Designing a minibinder against YfcL

How can a small protein hold on to a surface that is both oily and acidic? The site on the YfcL protein from Aliiglaciecola, shown here as what may be a single domain, sets aliphatic and aromatic side chains among many aspartates and glutamates. A binder has to cover the nonpolar patches without stranding charged groups away from water.

Target sequence: MSQQPLEHFIQQAETQLDQVVDSGTDDELFIASYLHGHFSLIASQALNSEKADVATLDALLTNNLNDAFAQNELEPEDQKKVMTLWQSLLDA

Starting sequence of the 65-residue binder: SVAEKWERVIEEAIKKSKPRRQILLPLIKGFINKKFNSLGEEKEKLKEELQDLMEKIEEVLAKDN

Structure prediction before any mutation:
């Protein structure tokens, strides 16, 4: 029922991430690729959730990213860049 | 090109950022998988270039250990 808006958001976010790959700086490519990897996993999970909406996707992805950040996969500066990019996708 | 961007990203990560070096391989693998689900001939060339870069990364990471 609410899954169609989520599917639309996911497709839009995928398109925007692809555009960063094509037109972004080297640093933006790295950040977008990092976010996209986590996003792909969590988007599939959100589509299978009981309440498949964008708010659920945001919560799941934010938790997943915070767990990854706690493992020191990224420098703090990169962590901020990832979250900034994610927020820009949400605001689009 | 995208392959040239990745080459520069790899070079900078090797010089500058230990955490970035550690995740380069899974990151590039994920990028290849996403980009090549609907492949054309031009995309196959990019895939080969990125796989070559991944081999070079594996060599660098092996020396880090």

Every structure and outcome here reflects a computed prediction of the interface, and none comes from an experiment. Each variant is compared with the parent sequence, the best design up to that point, and all mutations are in the binder, which meets the target mainly through its first two helices.

What happens when R8N and F31T are made together? The variant ranks worse and cannot be placed reliably on the target. In the parent, Arg8 on the first helix forms a salt bridge with target Asp26, and Phe31 on the second rests against target Val21. Asparagine gives up the charge and threonine most of the nonpolar surface, so either could be responsible.

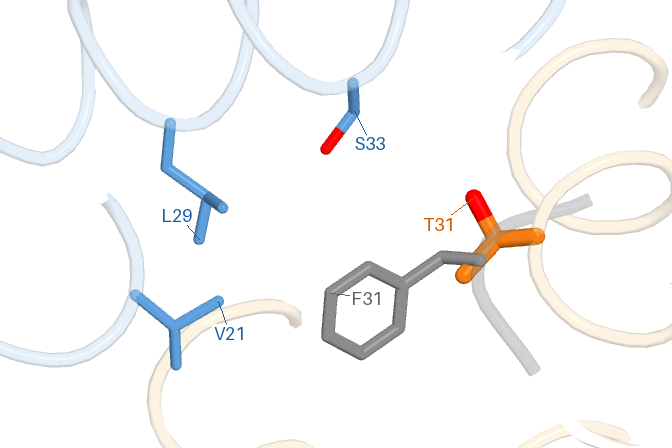
F31T beside target Val21, Leu29 and Ser33, with the old side chain gray, the new one orange and target residues blue. Dashes in these pictures mark polar contacts in a single prediction; only those that persist from model to model count as bonds in the text.

How does S17L fare with R20P? The pair is predicted to be deleterious, leaving the binding mode uncertain. Binder Ser17, in a loop, only grazes target Glu75. Arg20, early in the second helix, pairs with target Asp27 and Asp78 and leans on Phe30, although it also lies near the like charge of Lys81. Proline cannot form those salt bridges and restricts the backbone, but its effect is not separated from that of the leucine.

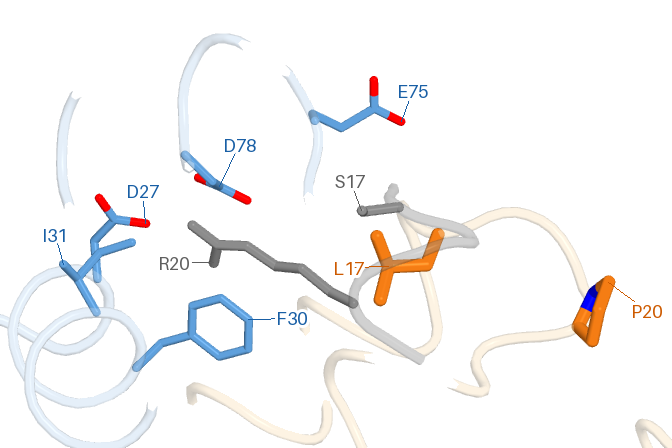
R20P and S17L laid onto the parent's pose, near target Asp27, Phe30, Glu75 and Asp78.

What about K5Y with R20V? The modelled interface deteriorates sharply, and no dependable arrangement emerges. Lys5, on the binder's first helix, donates hydrogen bonds to the backbone of target Val21, Asp22 and Gly24 at the end of a helix, and lies against Leu29. Tyrosine cannot mimic that ammonium group, while valine removes the salt bridges at binder position 20. Both losses may count.

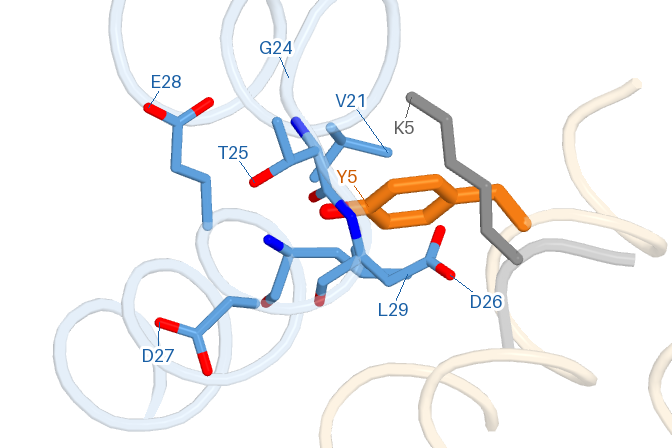
K5Y laid onto the parent's pose, near target Val21, Gly24, Asp26 and Leu29.

What does R20N do alone? It ranks far worse, with no trustworthy placement of the binder. Asparagine is polar, but it is short and neutral, so it probably gives up arginine's pairing with target Asp27 and Asp78 without gaining enough in exchange.

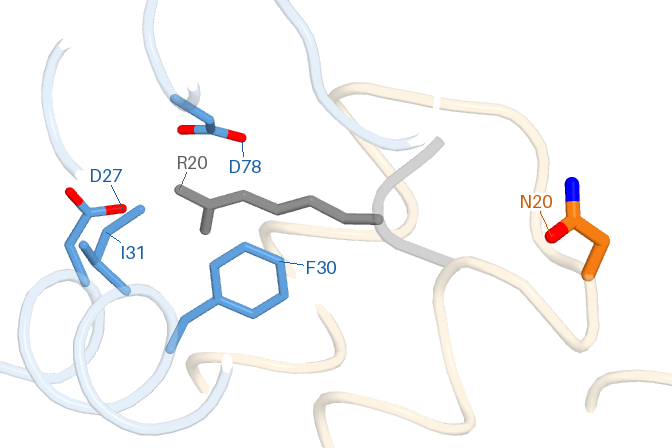
R20N laid onto the parent's pose, with target Asp27, Phe30, Ile31 and Asp78.

And if R20N is combined with K35L? This variant is also predicted to be strongly deleterious, and its pose is unresolved. Leucine removes the salt bridge from Lys35, on the binder's second helix, to target Asp18. Since R20N alone causes a large drop, the result says little about position 35.

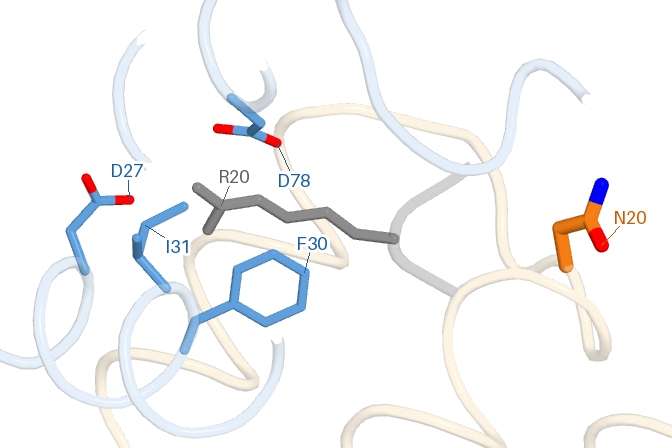
R20N from the double mutant, laid onto the parent's pose near target Asp27, Phe30 and Asp78.

How does R20L compare with the parent? It ranks worse, and its docking is uncertain. Leucine could in principle preserve some contact with target Phe30, but it offers nothing to the neighboring aspartates. Nonpolar bulk appears to be an incomplete substitute for this arginine.

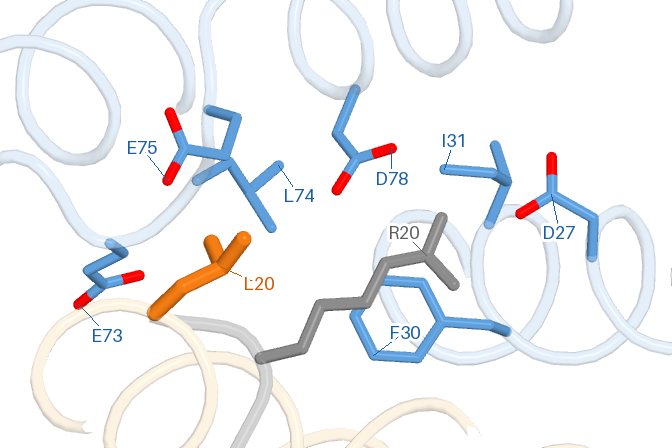
R20L laid onto the parent's pose, with target residues including Asp27, Phe30, Leu74 and Asp78.

What is the effect of K35M? The modelled interface deteriorates, and the binder finds no well-defined position. Methionine is long and flexible like lysine but uncharged, so it cannot keep the salt bridge to target Asp18. This single mutation suggests that the charge at binder position 35 matters.

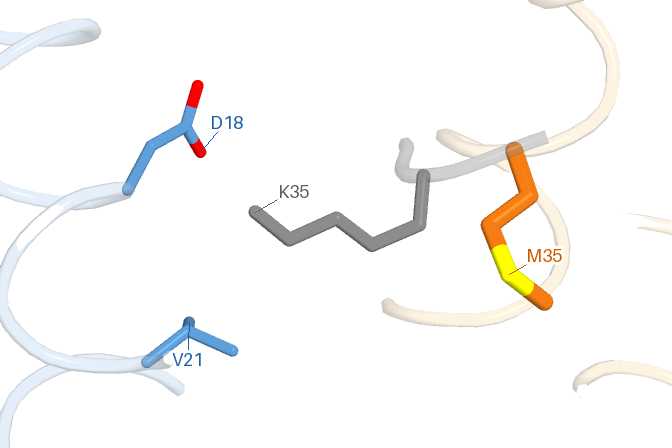
K35M beside target Asp18 and Val21.

What follows from V9A? The variant ranks far worse, with no reliable model of the complex. Val9, on the binder's first helix, sits against target Asp26 and Phe30. Alanine suits a helix well, so the likelier cost is the gap left where valine's methyl groups meet the target.

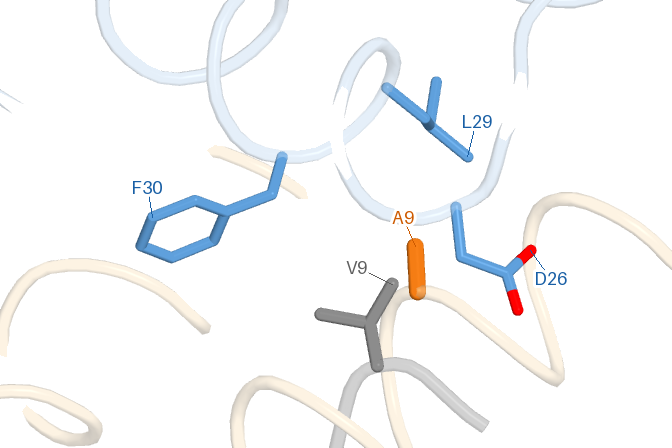
V9A beside target Asp26, Leu29 and Phe30.

How do K5I and F31I perform together? They are predicted to be strongly deleterious, and the pose is left in doubt. An isoleucine side chain cannot donate the hydrogen bonds that binder Lys5 makes to the target backbone. At position 31, it replaces a flat ring beside target Val21 with a smaller, branched group. The two effects cannot be told apart.

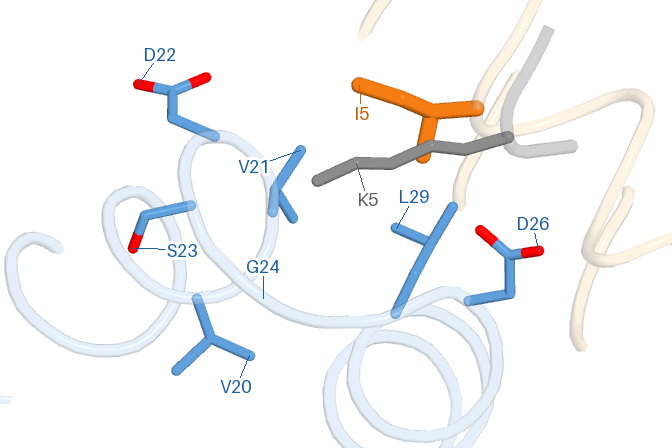
K5I laid onto the parent's pose, near target Val21, Asp22, Gly24 and Leu29.

What does K5F do by itself? The modelled interface deteriorates greatly, again without a settled pose. Phenylalanine might cover target Leu29, but it has no donor for the backbone carbonyls of Val21, Asp22 and Gly24. With position 5 tested alone, the inference is firmer that lysine's charged tip suits this helix end.

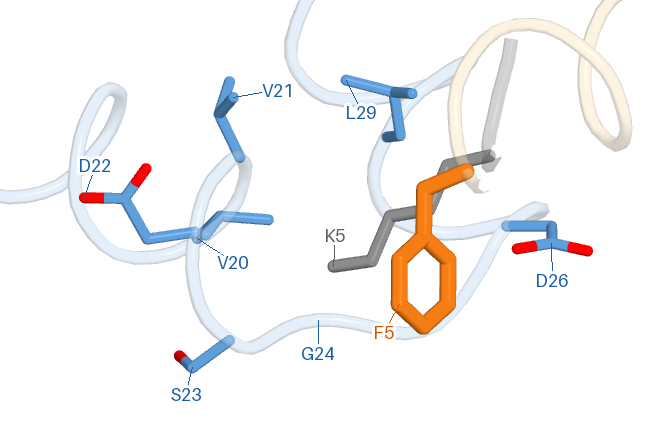
K5F laid onto the parent's pose, near target Val21, Asp22, Gly24 and Leu29.

Where does R20H rank? Far better, and it becomes the parent sequence. The binder shifts, and His20 makes a hydrogen bond to the backbone of target Asn72 in place of arginine's contacts with Asp27, Asp78 and Phe30. The repulsion from target Lys81 goes too. Binder Lys5 gains packing against Gly24 and Asp26 but loses its hydrogen bond to Asp22, Trp6 trades Ser33 for Val21, and Ile23 leaves Phe30.

The salt bridges from position 20 are therefore dispensable. Because asparagine and leucine also remove the charge and rank worse, relief of repulsion is an unlikely explanation on its own. Histidine seems to favor a different seating of the whole binder.

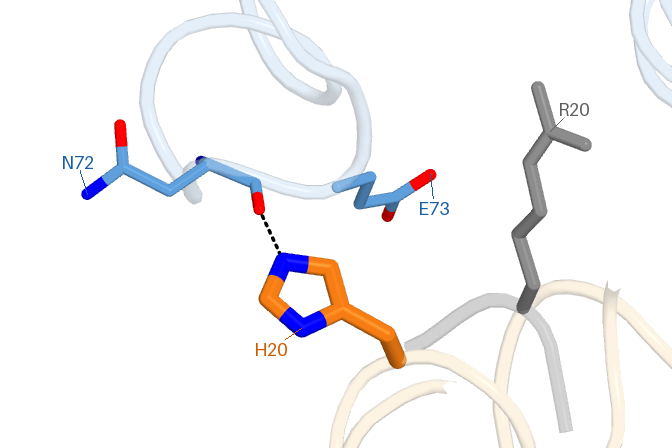
R20H near target Asn72 and Glu73, with the old binder laid onto the new pose.

What happens when V9A and E12R are added to this parent? The variant ranks worse. On the binder's first helix, Glu12 has no persistent partner, whereas Arg12 forms salt bridges with target Asp27 and Asp78 and lies against Phe30. Binder Lys16 also pairs with Glu75. However, Ala9 keeps only Phe30 of valine's contacts with Asp26, Leu29 and Phe30, and Lys5 moves from Gly24 and Leu29 to Thr25. Given the earlier V9A result, lost packing plausibly outweighs the new charge pairs.

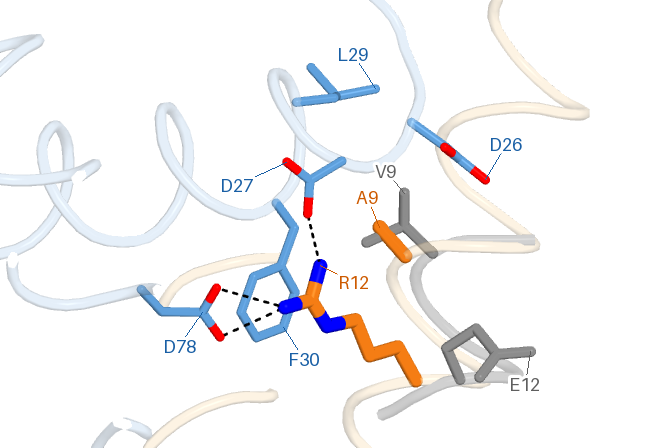
V9A and E12R with target Asp26, Asp27, Leu29, Phe30 and Asp78.

What does S17D do? It is predicted to be beneficial and joins His20 in the parent sequence. Neither serine nor aspartate at this binder loop position makes a lasting contact with the target, so the contacts do not explain the gain. An effect on the loop's own conformation is possible.

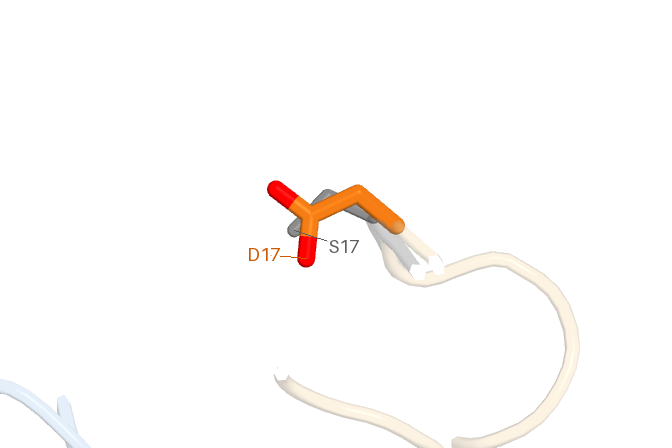
S17D, with no target residue close enough to be drawn.

How does V2T fare? The modelled interface deteriorates sharply. Val2, at the start of the binder's first helix, only brushes target Val21 and Asp22, whereas Thr2 lies against Asp26. Binder Trp6 loses its contact with Val21, and Lys34 its packing against Glu14. Threonine resembles valine in shape, so the large effect may come from its hydroxyl encouraging a different fit.

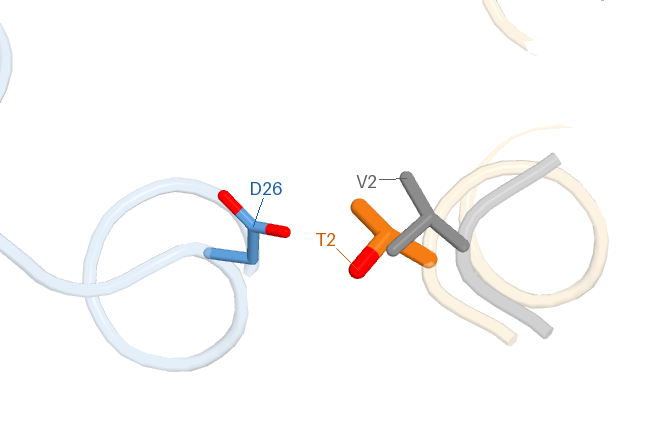
V2T near target Asp26, with the old binder laid onto the new pose.

What results from R8L with L24I? The combination is predicted to be deleterious. Binder Leu8 hardly reaches target Asp26, with which Arg8 forms a salt bridge. On the second helix, Ile24 meets target Phe30 and Tyr34 just as Leu24 does. The lost salt bridge is the more evident cause, though neither mutation is tested alone.

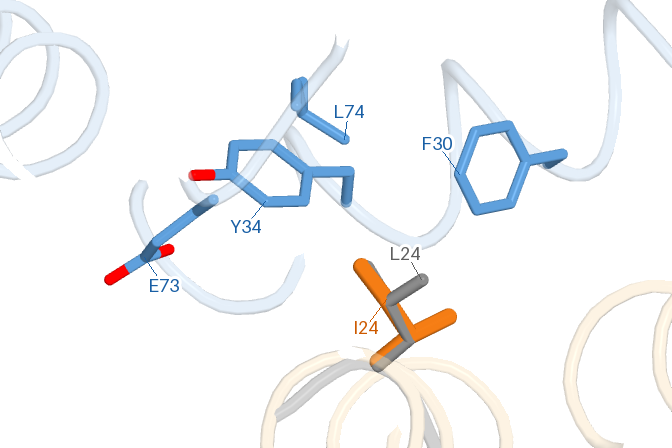
L24I with target Phe30, Tyr34, Glu73 and Leu74.

What about F31L together with K35A? The variant ranks far worse and cannot be docked with any certainty. In the current parent, binder Phe31 nestles among target Leu17, Val21, Leu29, Ala32, Ser33 and His36, while Lys35 lies along Val21 and pairs with Asp22. Leucine probably fills that hollow less fully, and alanine loses both reach and charge. Either change could contribute.

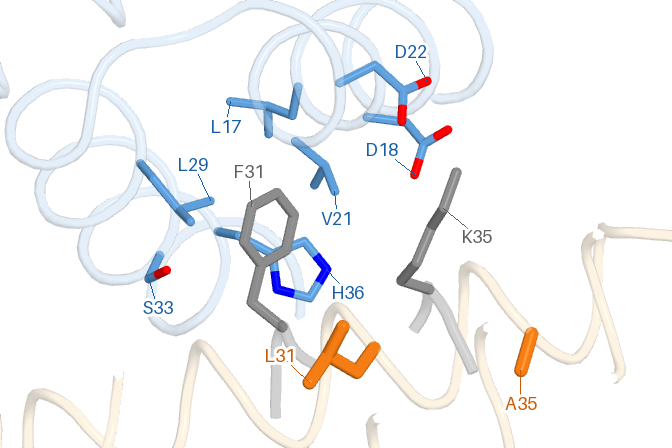
F31L and K35A laid onto the parent's pose, near target Leu17, Val21, Asp22, Leu29 and His36.

How does E12R do alongside H20A? The modelled interface improves, and both mutations enter the parent sequence. Binder Arg12 again pairs with target Asp27 and Asp78 and rests on Phe30, the partners of the original Arg20. Ala20 gives up histidine's hydrogen bond to Asn72 and only skims Glu73, and Lys5 loses packing against Gly24, Asp26 and Leu29. With Val9 intact, serving the acidic pair from the first helix may more than offset these losses, although the two mutations' shares are unknown.

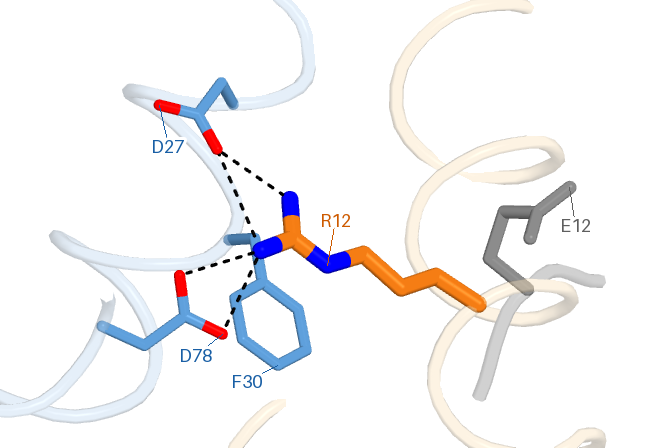
E12R with target Asp27, Phe30 and Asp78.

What is the effect of V9H with I23Y? It is predicted to be strongly deleterious, and no credible pose is found. Histidine puts a larger, polar ring where binder Val9 fits against target Asp26, Leu29 and Phe30. Tyrosine adds bulk on the second helix where Ile23 touches target Glu73. Crowding at either position could be the cause.

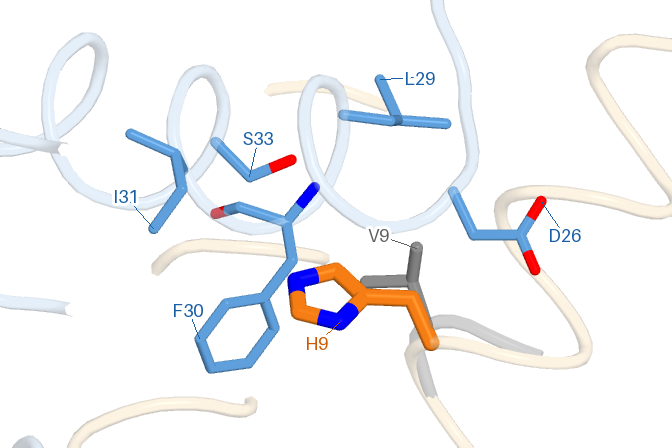
V9H laid onto the parent's pose, near target Asp26, Leu29, Phe30 and Ser33.

The best design overall carries E12R, S17D and R20A relative to the start. It ranks far better than the starting design, and its interface is predicted with confidence.

Its sequence is: SVAEKWERVIERAIKKDKPARQILLPLIKGFINKKFNSLGEEKEKLKEELQDLMEKIEEVLAKDN

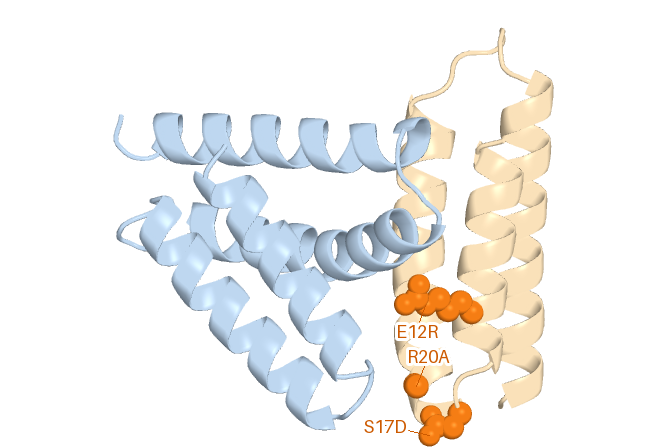
The final complex, with the target pale blue, the binder pale orange and the side chains that differ from the start as orange spheres.

What, then, does this target want from a binder? The predictions favor a close-fitting nonpolar center: a compact, branched valine at binder position 9 against target Leu29 and Phe30, and phenylalanine at 31 in the hollow by Leu17, Val21 and His36, though position 31 is only ever changed along with another. Binder Trp6 covers Val21 and Leu29, and Leu24 and Leu27 flank Tyr34.

Around that center, the predictions favor long, positive side chains. Binder Lys5 meets the target backbone at Val21 and Gly24, Arg8 pairs with Asp26, Arg12 with Asp27 and Asp78, and Lys35 with Asp22. Lys16 and Lys34 add salt bridges to Glu75 and to Glu14 and Asp18, but are not themselves tested. Position 20 depends on context, with histidine favored in the starting background and alanine accepted alongside Arg12. Aspartate is preferred to serine at 17, for reasons the contacts leave open.

The predictions argue against nonpolar replacements for Lys5 or Lys35, against shrinking Val9, against threonine at position 2, and against simply exchanging Arg20 for asparagine or leucine. They also suggest that new salt bridges need not make up for lost packing at the center.